# Substitutions in a minibinder against 6-O-methylguanine-DNA methyltransferase

The target, 6-O-methylguanine-DNA methyltransferase, is represented by this sequence: MTSKSEESKIFQHSVYETVKLIPSGHISTYGHIALLLGKPGNSRQVGQILKLLHFKPTATVEQDSSSAYDYGSVPWWRVINSQGKISERGIPEMQRQRELLISEGVLVSDDGRFKVLNMRDVGWFEDDVEVKEEEEEH

The starting binder has 92 residues: RRRRRRSRSRRRRRRRRARLIVKIFRRIMASFLEEIREASESGDEEARRSIIESARLQARYMKFLVRRNGSERGEEMIDERYREFLEAARRL

Computed backbone of the complex, before any changes:
């Protein structure tokens, strides 16, 4: 047990809350989230953190294991890899993420590549998209 | 001249990034307040104390991030939001 364990929990919570800011119909990447949170070399860690939510349907949240944090509210499917594709894993899981994205207006190829086709329109990258928070006018 | 234009663009991105980090921090503090409310309702003082310590560590971490982006205003906002969190938590 070390301060490293506390750092992991801090980072994990930061990732979840960052992803919750991604609006419906928009996407970001593991690398961008890692960069935003000061760990540009840790995109794999971001992916692992979000993967924990990949197969947690609402029914799982209803288990008797009480948790104060609402993991079901984290839109994990809105994060893809730096190549603009749904990350490689089992095809059923990739298809599920594709369907979630399509239902929100994100165009994902149907040629087995799982590539986002309208990245310029749906990308959520704080450096290039300044309108997402209804920034205060000056 | 061309360097100045890229420098201004980089500074603008850092400012936007710092604002986003502050927004993320506000959400984390709100999330912790919900956890504290639940801990208080169940009388779990150990959980309550642990959440408050996590909030302190989060504030230190987020303040570091905004400082790396050169935002003195962002650091002040982190301190303000953390102070507000502590006051709200005390009431729960």

The site includes a helical face of the target running from Glu6 to Leu21, the nearby helical residues Leu36 and Leu37, and an acidic loop around Glu126. The binder's first helix reaches from that loop across Leu36 to His13, while its second lies against Glu6, Ile10, Ser14 and Leu37. All complexes are modelled, and every binding outcome is a prediction drawn from them. Each variant is made from the reference, the best design so far, and compared with it.

## I28V

With I28V in place, the target is predicted to be engaged far worse. Ile28, in the binder's first helix, rests against target Ser14 and Glu17. The shorter valine reaches only Glu17, and the binder repositions, suggesting that the missing carbon helps seat the helix.

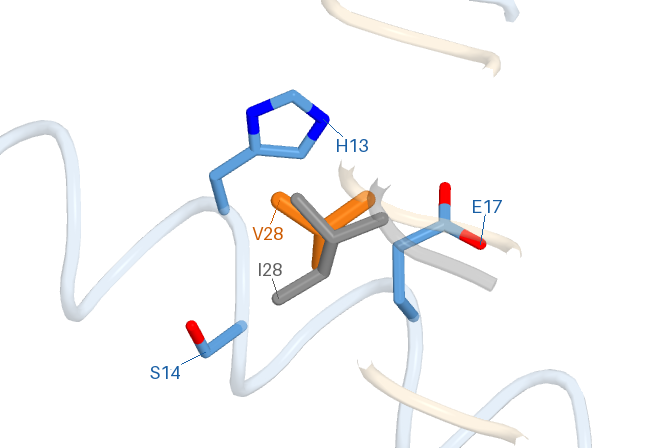
I28V beside target His13, Ser14 and Glu17, with the old side chain gray, the new orange and target residues blue. Dashes in these pictures mark polar contacts in a single prediction; the discussion ignores those that don't recur across predictions.

## F32M

For F32M, the computed verdict is improved binding, and this variant becomes the reference. Both side chains lie against target His13, while binder Gln58 loses its hydrogen bond to target Ser14. Flexible methionine may fit the histidine better, although the contacts do not explain the gain.

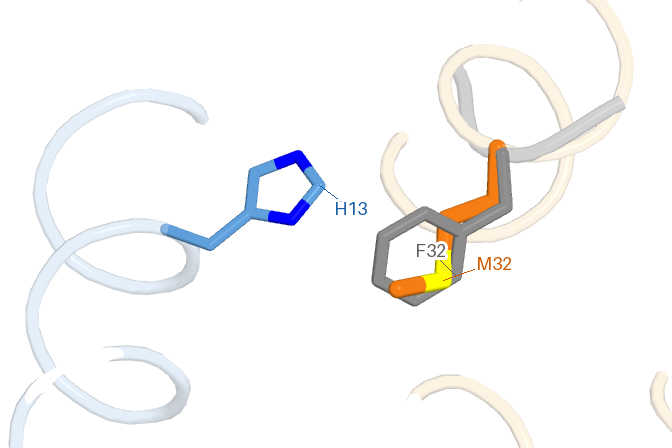
F32M beside target His13.

## K23M and R73Y

The modelled interaction of the K23M/R73Y variant loses strength against the reference. Methionine preserves the contact of binder Lys23 with target Leu21, and position 73, in the third helix, has no lasting target contact either way. Removing two positive charges might matter, but the contacts offer no explanation.

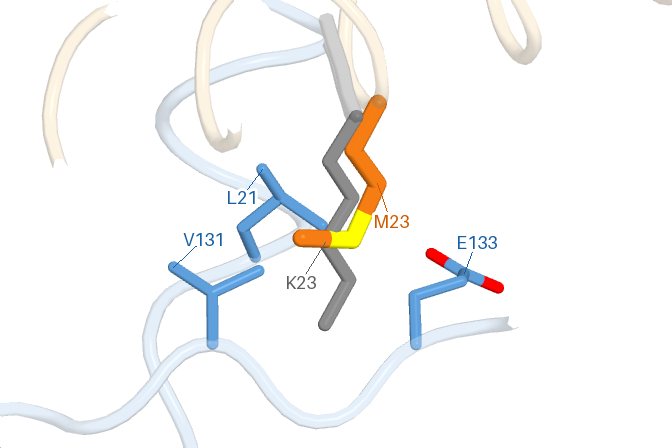
K23M with target Leu21, Val131 and Glu133.

## I21F

The predicted effect of I21F on binding is strongly detrimental. Phenylalanine still meets target Leu36, as isoleucine does, but the binder moves and its Met32 leaves target His13. The ring is probably too bulky for this position in the first helix.

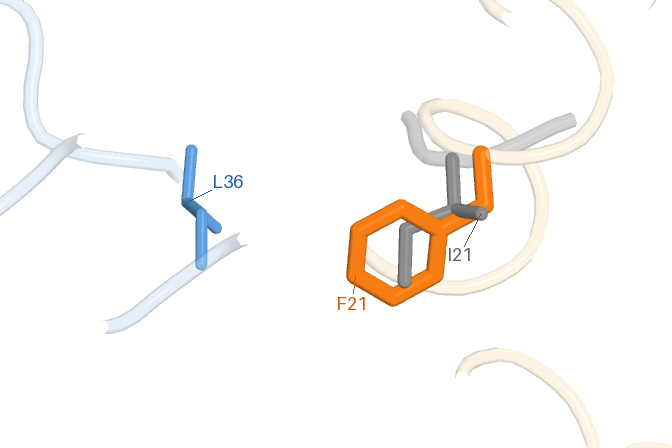
I21F beside target Leu36.

## L20E

The L20E variant is expected to lose much of its affinity. Binder Leu20 nestles against target Leu36, Trp124 and Glu126, whereas the variant cannot be placed reliably on the target. A carboxylate is plausibly ill suited to hydrophobic neighbours and a nearby acid.

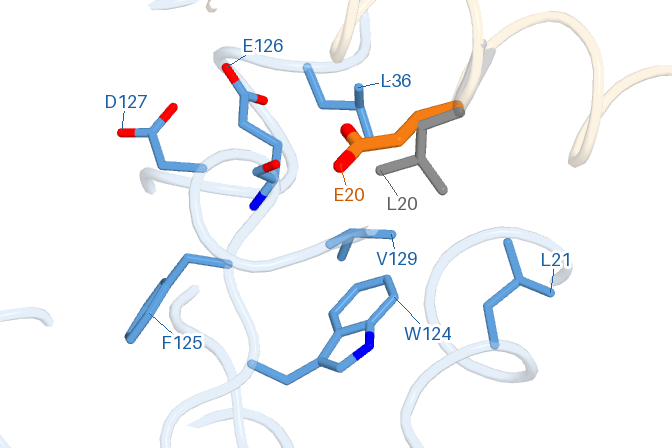
L20E overlaid on the earlier design's pose, with target Leu21, Leu36, Trp124, Phe125 and Glu126.

## S9R and E53R

With S9R and E53R in place, predicted engagement improves, and both are carried forward. Neither original residue holds a lasting target contact. Binder Arg9 only grazes target Glu130, but Arg53, in the second helix, forms a salt bridge with target Glu6, and binder Gln58 regains its bond to Ser14. Charge complementarity is a likely reason, though neither substitution is tested alone.

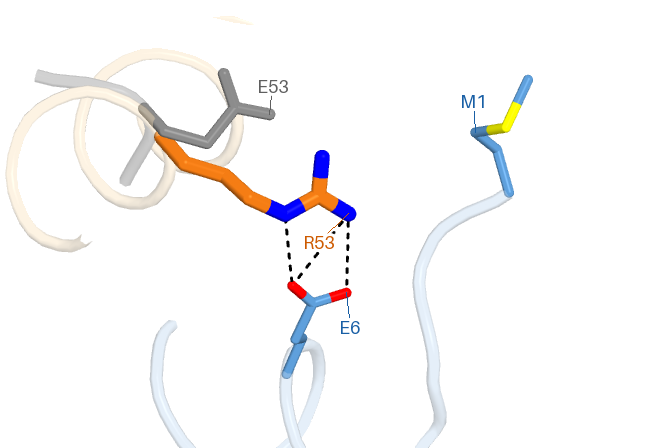
E53R with target Met1 and Glu6.

## E38R and S54L

Binding is computed to improve with E38R and S54L, and the pair joins the reference. Binder Arg38 settles against target Ala68, which the glutamate only brushes. Leu54 meets target Glu6, where serine has no persistent contact. Both longer side chains may add buried surface, and their contributions cannot be separated.

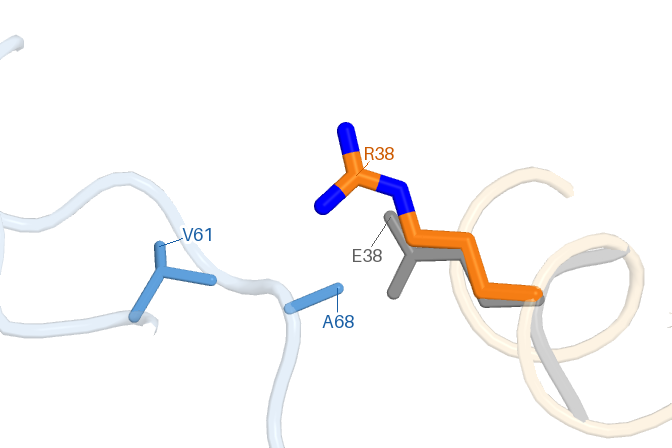
E38R with target Val61 and Ala68, the old binder overlaid on the new pose.

## R19L and I28F

The R19L/I28F interaction is predicted to be far weaker than that of the reference. Binder position 19 remains peripheral, with leucine skimming target Glu130. Ile28 spans target His13, Ser14 and Glu17, but phenylalanine retains only His13, and binder Ser31 loses its hydrogen bond to that histidine. Poor accommodation of the ring is the likelier cause.

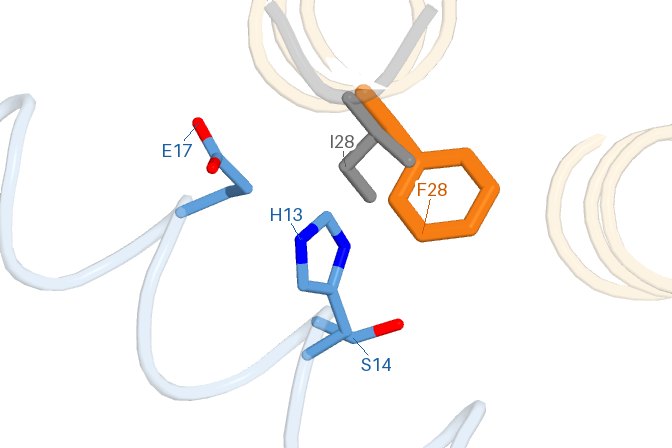
I28F with target His13, Ser14 and Glu17.

## R19S and R60Y

The modelled effect of R19S and R60Y is roughly neutral, and neither is retained. Binder position 19 stays clear of the target. Tyrosine forfeits the hydrogen bond from binder Arg60 to target Thr2, while Arg53 gains contact with target Glu6. The lost bond appears dispensable or compensated.

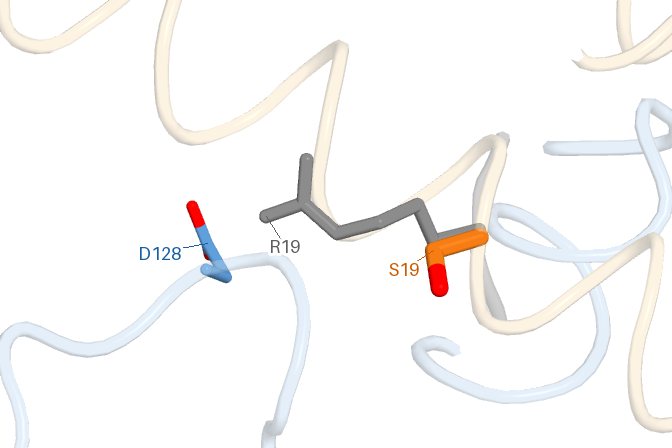
R19S near target Asp128.

## I28F and R53P

The I28F/R53P variant suffers a large predicted loss of affinity. Binder Phe28 again keeps only target His13. Proline removes Arg53's salt bridge with target Glu6 and its hydrogen bond to the Met1 backbone, and may distort the second helix. Either substitution could be responsible.

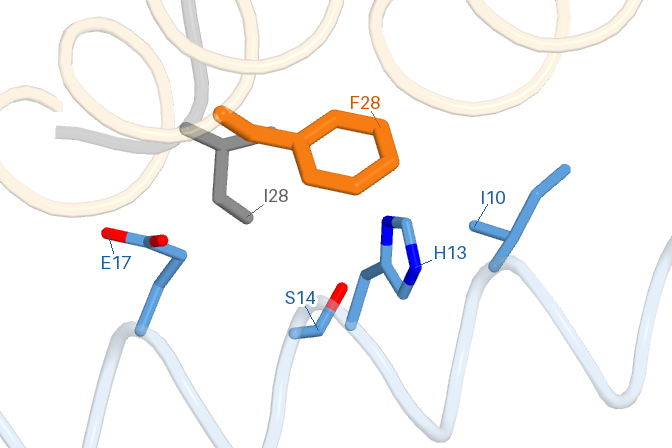
I28F with target Ile10, His13, Ser14 and Glu17.

## R27Y

With R27Y in place, modelled engagement is far worse. Binder Arg27 lies along target Glu17 and Leu21 and pairs electrostatically with Glu17, despite the nearby positive charge of target Lys20. The tyrosine variant has no dependable binding position, which suggests a need for arginine's charge, flexible reach or both.

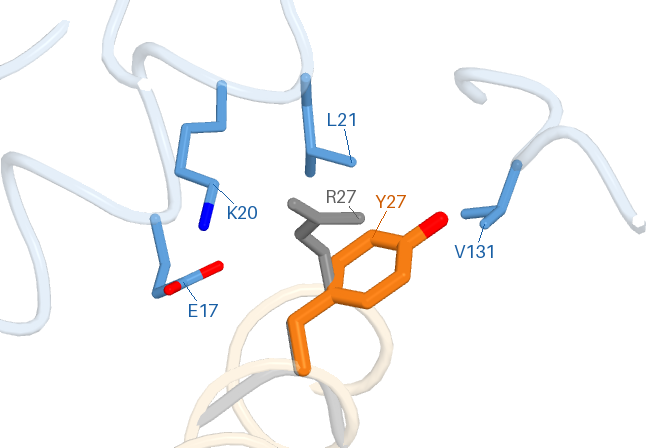
R27Y overlaid on the earlier design's pose, with target Glu17, Lys20, Leu21 and Val131.

## R16K

Predicted binding holds about steady with R16K, and the reference is unchanged. Binder Arg16 only skirts target Glu126 and Asp127, and lysine brushes Glu126. At this margin of the interface, either cation seems adequate.

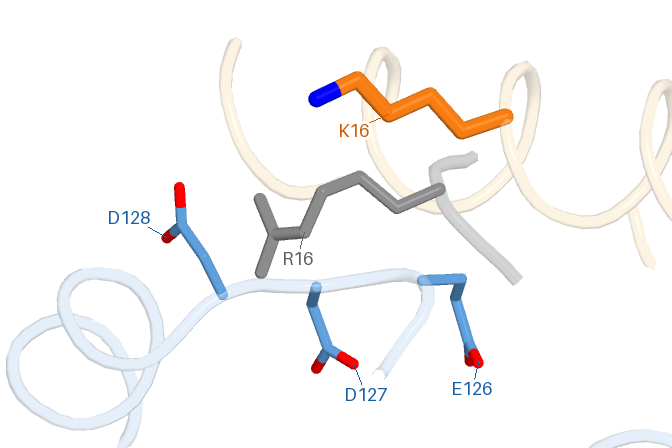
R16K near target Glu126, Asp127 and Asp128.

## Q58N and M62H

The Q58N/M62H interaction approximately keeps the computed strength of the reference and is not adopted. Binder Asn58 still touches target Ile10 but lacks glutamine's hydrogen bonds to the Ile10 backbone and Ser14. His62, replacing a methionine that grazes target Ser14 and Leu37, bonds to Ser14 and may compensate.

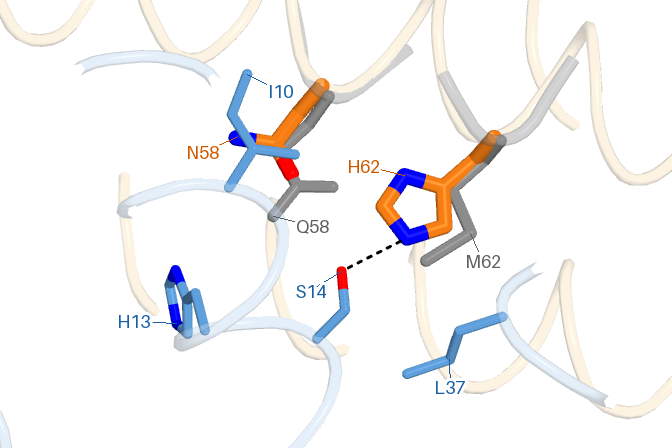
Q58N and M62H with target Ile10, His13, Ser14 and Leu37.

## K23Y and Y61S

The expected effect of K23Y and Y61S is severely detrimental. Binder position 23 loses only a glancing contact with target Asp128. Tyr61, in the second helix, covers target Ile10 and hydrogen-bonds to the Leu37 backbone; serine does neither, and the binder is displaced. Losing this bridge probably matters more.

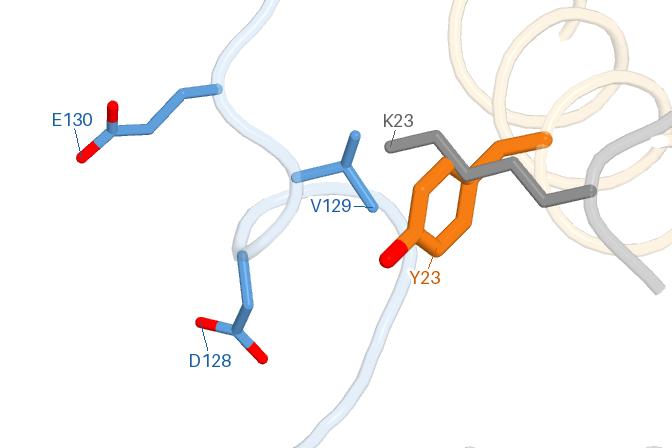
K23Y near target Asp128, Val129 and Glu130.

## R17Y and R27I

The R17Y/R27I variant is predicted to lose substantial affinity. Binder Tyr17 keeps contact with target Leu36 and adds a bond to its backbone, but gives up the salt bridge to Glu126. Ile27 scarcely reaches target Glu17 and Leu21, forfeiting the Glu17 bridge. A new bridge from binder Arg13 to target Glu130 apparently cannot offset these losses.

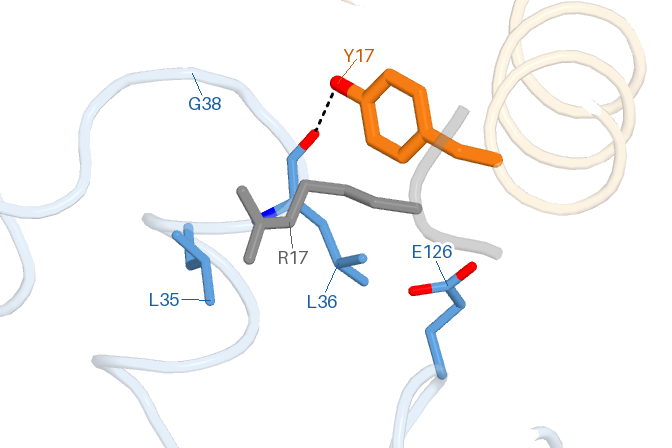
R17Y with target Leu35, Leu36, Gly38 and Glu126.

## I21A

With I21A in place, the target is predicted to be engaged less well. Alanine falls short of target Leu36, and binder Arg17 and Leu20 lose contact with target Leu36 and Trp124, respectively. Together with I21F, this suggests that the position needs intermediate bulk.

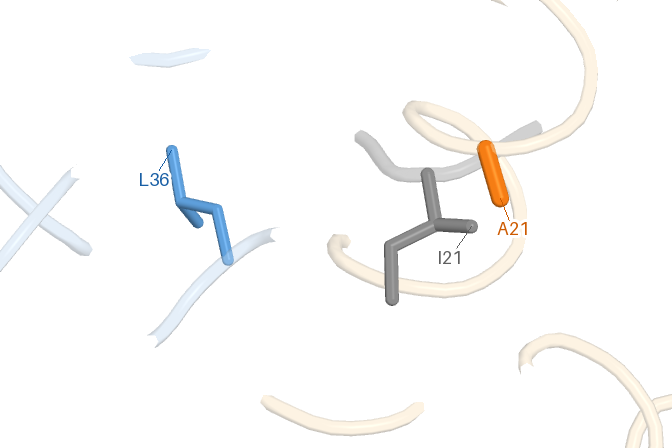
I21A beside target Leu36.

## I28L and Y61Q

Computed binding worsens with I28L and Y61Q. Binder Leu28 preserves the contacts with target His13, Ser14 and Glu17, although Ser31 loses its bond to His13. Gln61 only brushes target Glu7 and Ile10 and lacks tyrosine's bond to the Leu37 backbone. That loss may dominate, but leucine's shape could contribute.

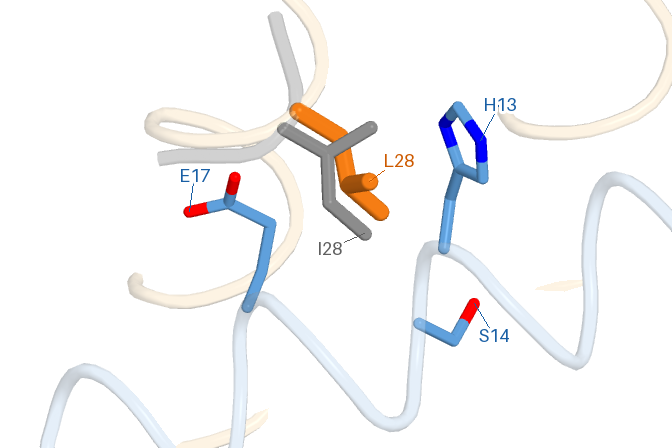
I28L with target His13, Ser14 and Glu17.

## I24V and Y61K

The modelled I24V/Y61K interaction is much weaker than that of the reference. Binder Val24 keeps target Thr18 but exchanges Leu21 for Leu36. Lys61 abandons target Ile10 and Leu37 for Gly38, bringing its charge near target Lys39, and the binder shifts. Repulsion may compound the lost packing, though neither substitution is isolated.

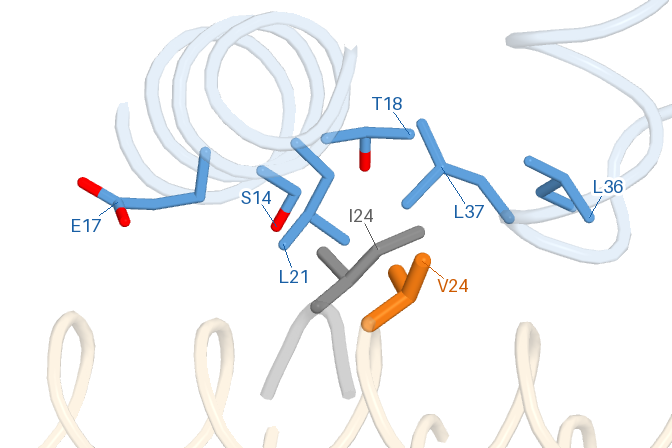
I24V with target Ser14, Glu17, Thr18, Leu21, Leu36 and Leu37.

## The resulting design

The best design carries S9R, F32M, E38R, E53R and S54L. It is predicted to bind far better than the starting binder, with a confidently modelled interface.

Its sequence is: RRRRRRSRRRRRRRRRRARLIVKIFRRIMASMLEEIRRASESGDEEARRSIIRLARLQARYMKFLVRRNGSERGEEMIDERYREFLEAARRL

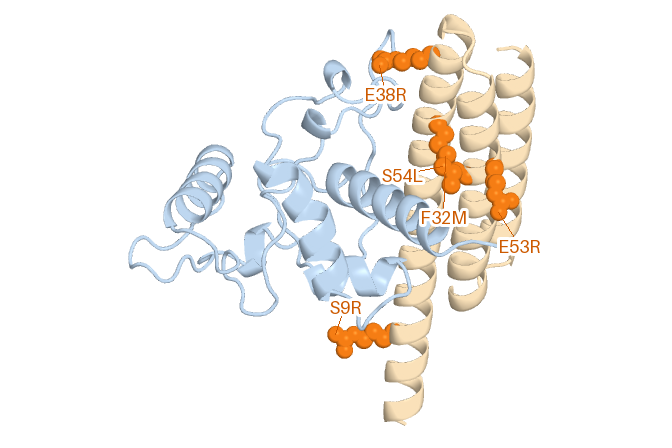
The final complex, with the target pale blue, the binder pale orange and side chains differing from the start as orange spheres.

## What the target asks of a binder

The predictions favor closely fitted aliphatic side chains along the binder's first helix: Leu20 against target Leu36 and Trp124, Ile21 against Leu36, Ile24 against Thr18 and Leu21, and Ile28 across His13, Ser14 and Glu17. Methionine is preferred to phenylalanine at binder position 32. On the second helix, they favor Tyr61, whose ring and hydroxyl can link target Ile10 and Leu37, although every replacement tested accompanies another substitution.

Around this core, the models favor binder arginines facing target acids: Arg27 at Glu17 and, with support only from paired substitutions, Arg17 at Glu126 and Arg53 at Glu6. Binder Arg38 and Leu54 are favored together. Positions 16, 19 and 60 appear more tolerant, and the hydrogen bond to target Ser14 can apparently come from binder position 58 or 62.

The predictions argue against an acid at binder position 20, markedly smaller or aromatic residues at 21 and 28, uncharged replacements at 27, and exchanging Tyr61 for a nonaromatic polar residue.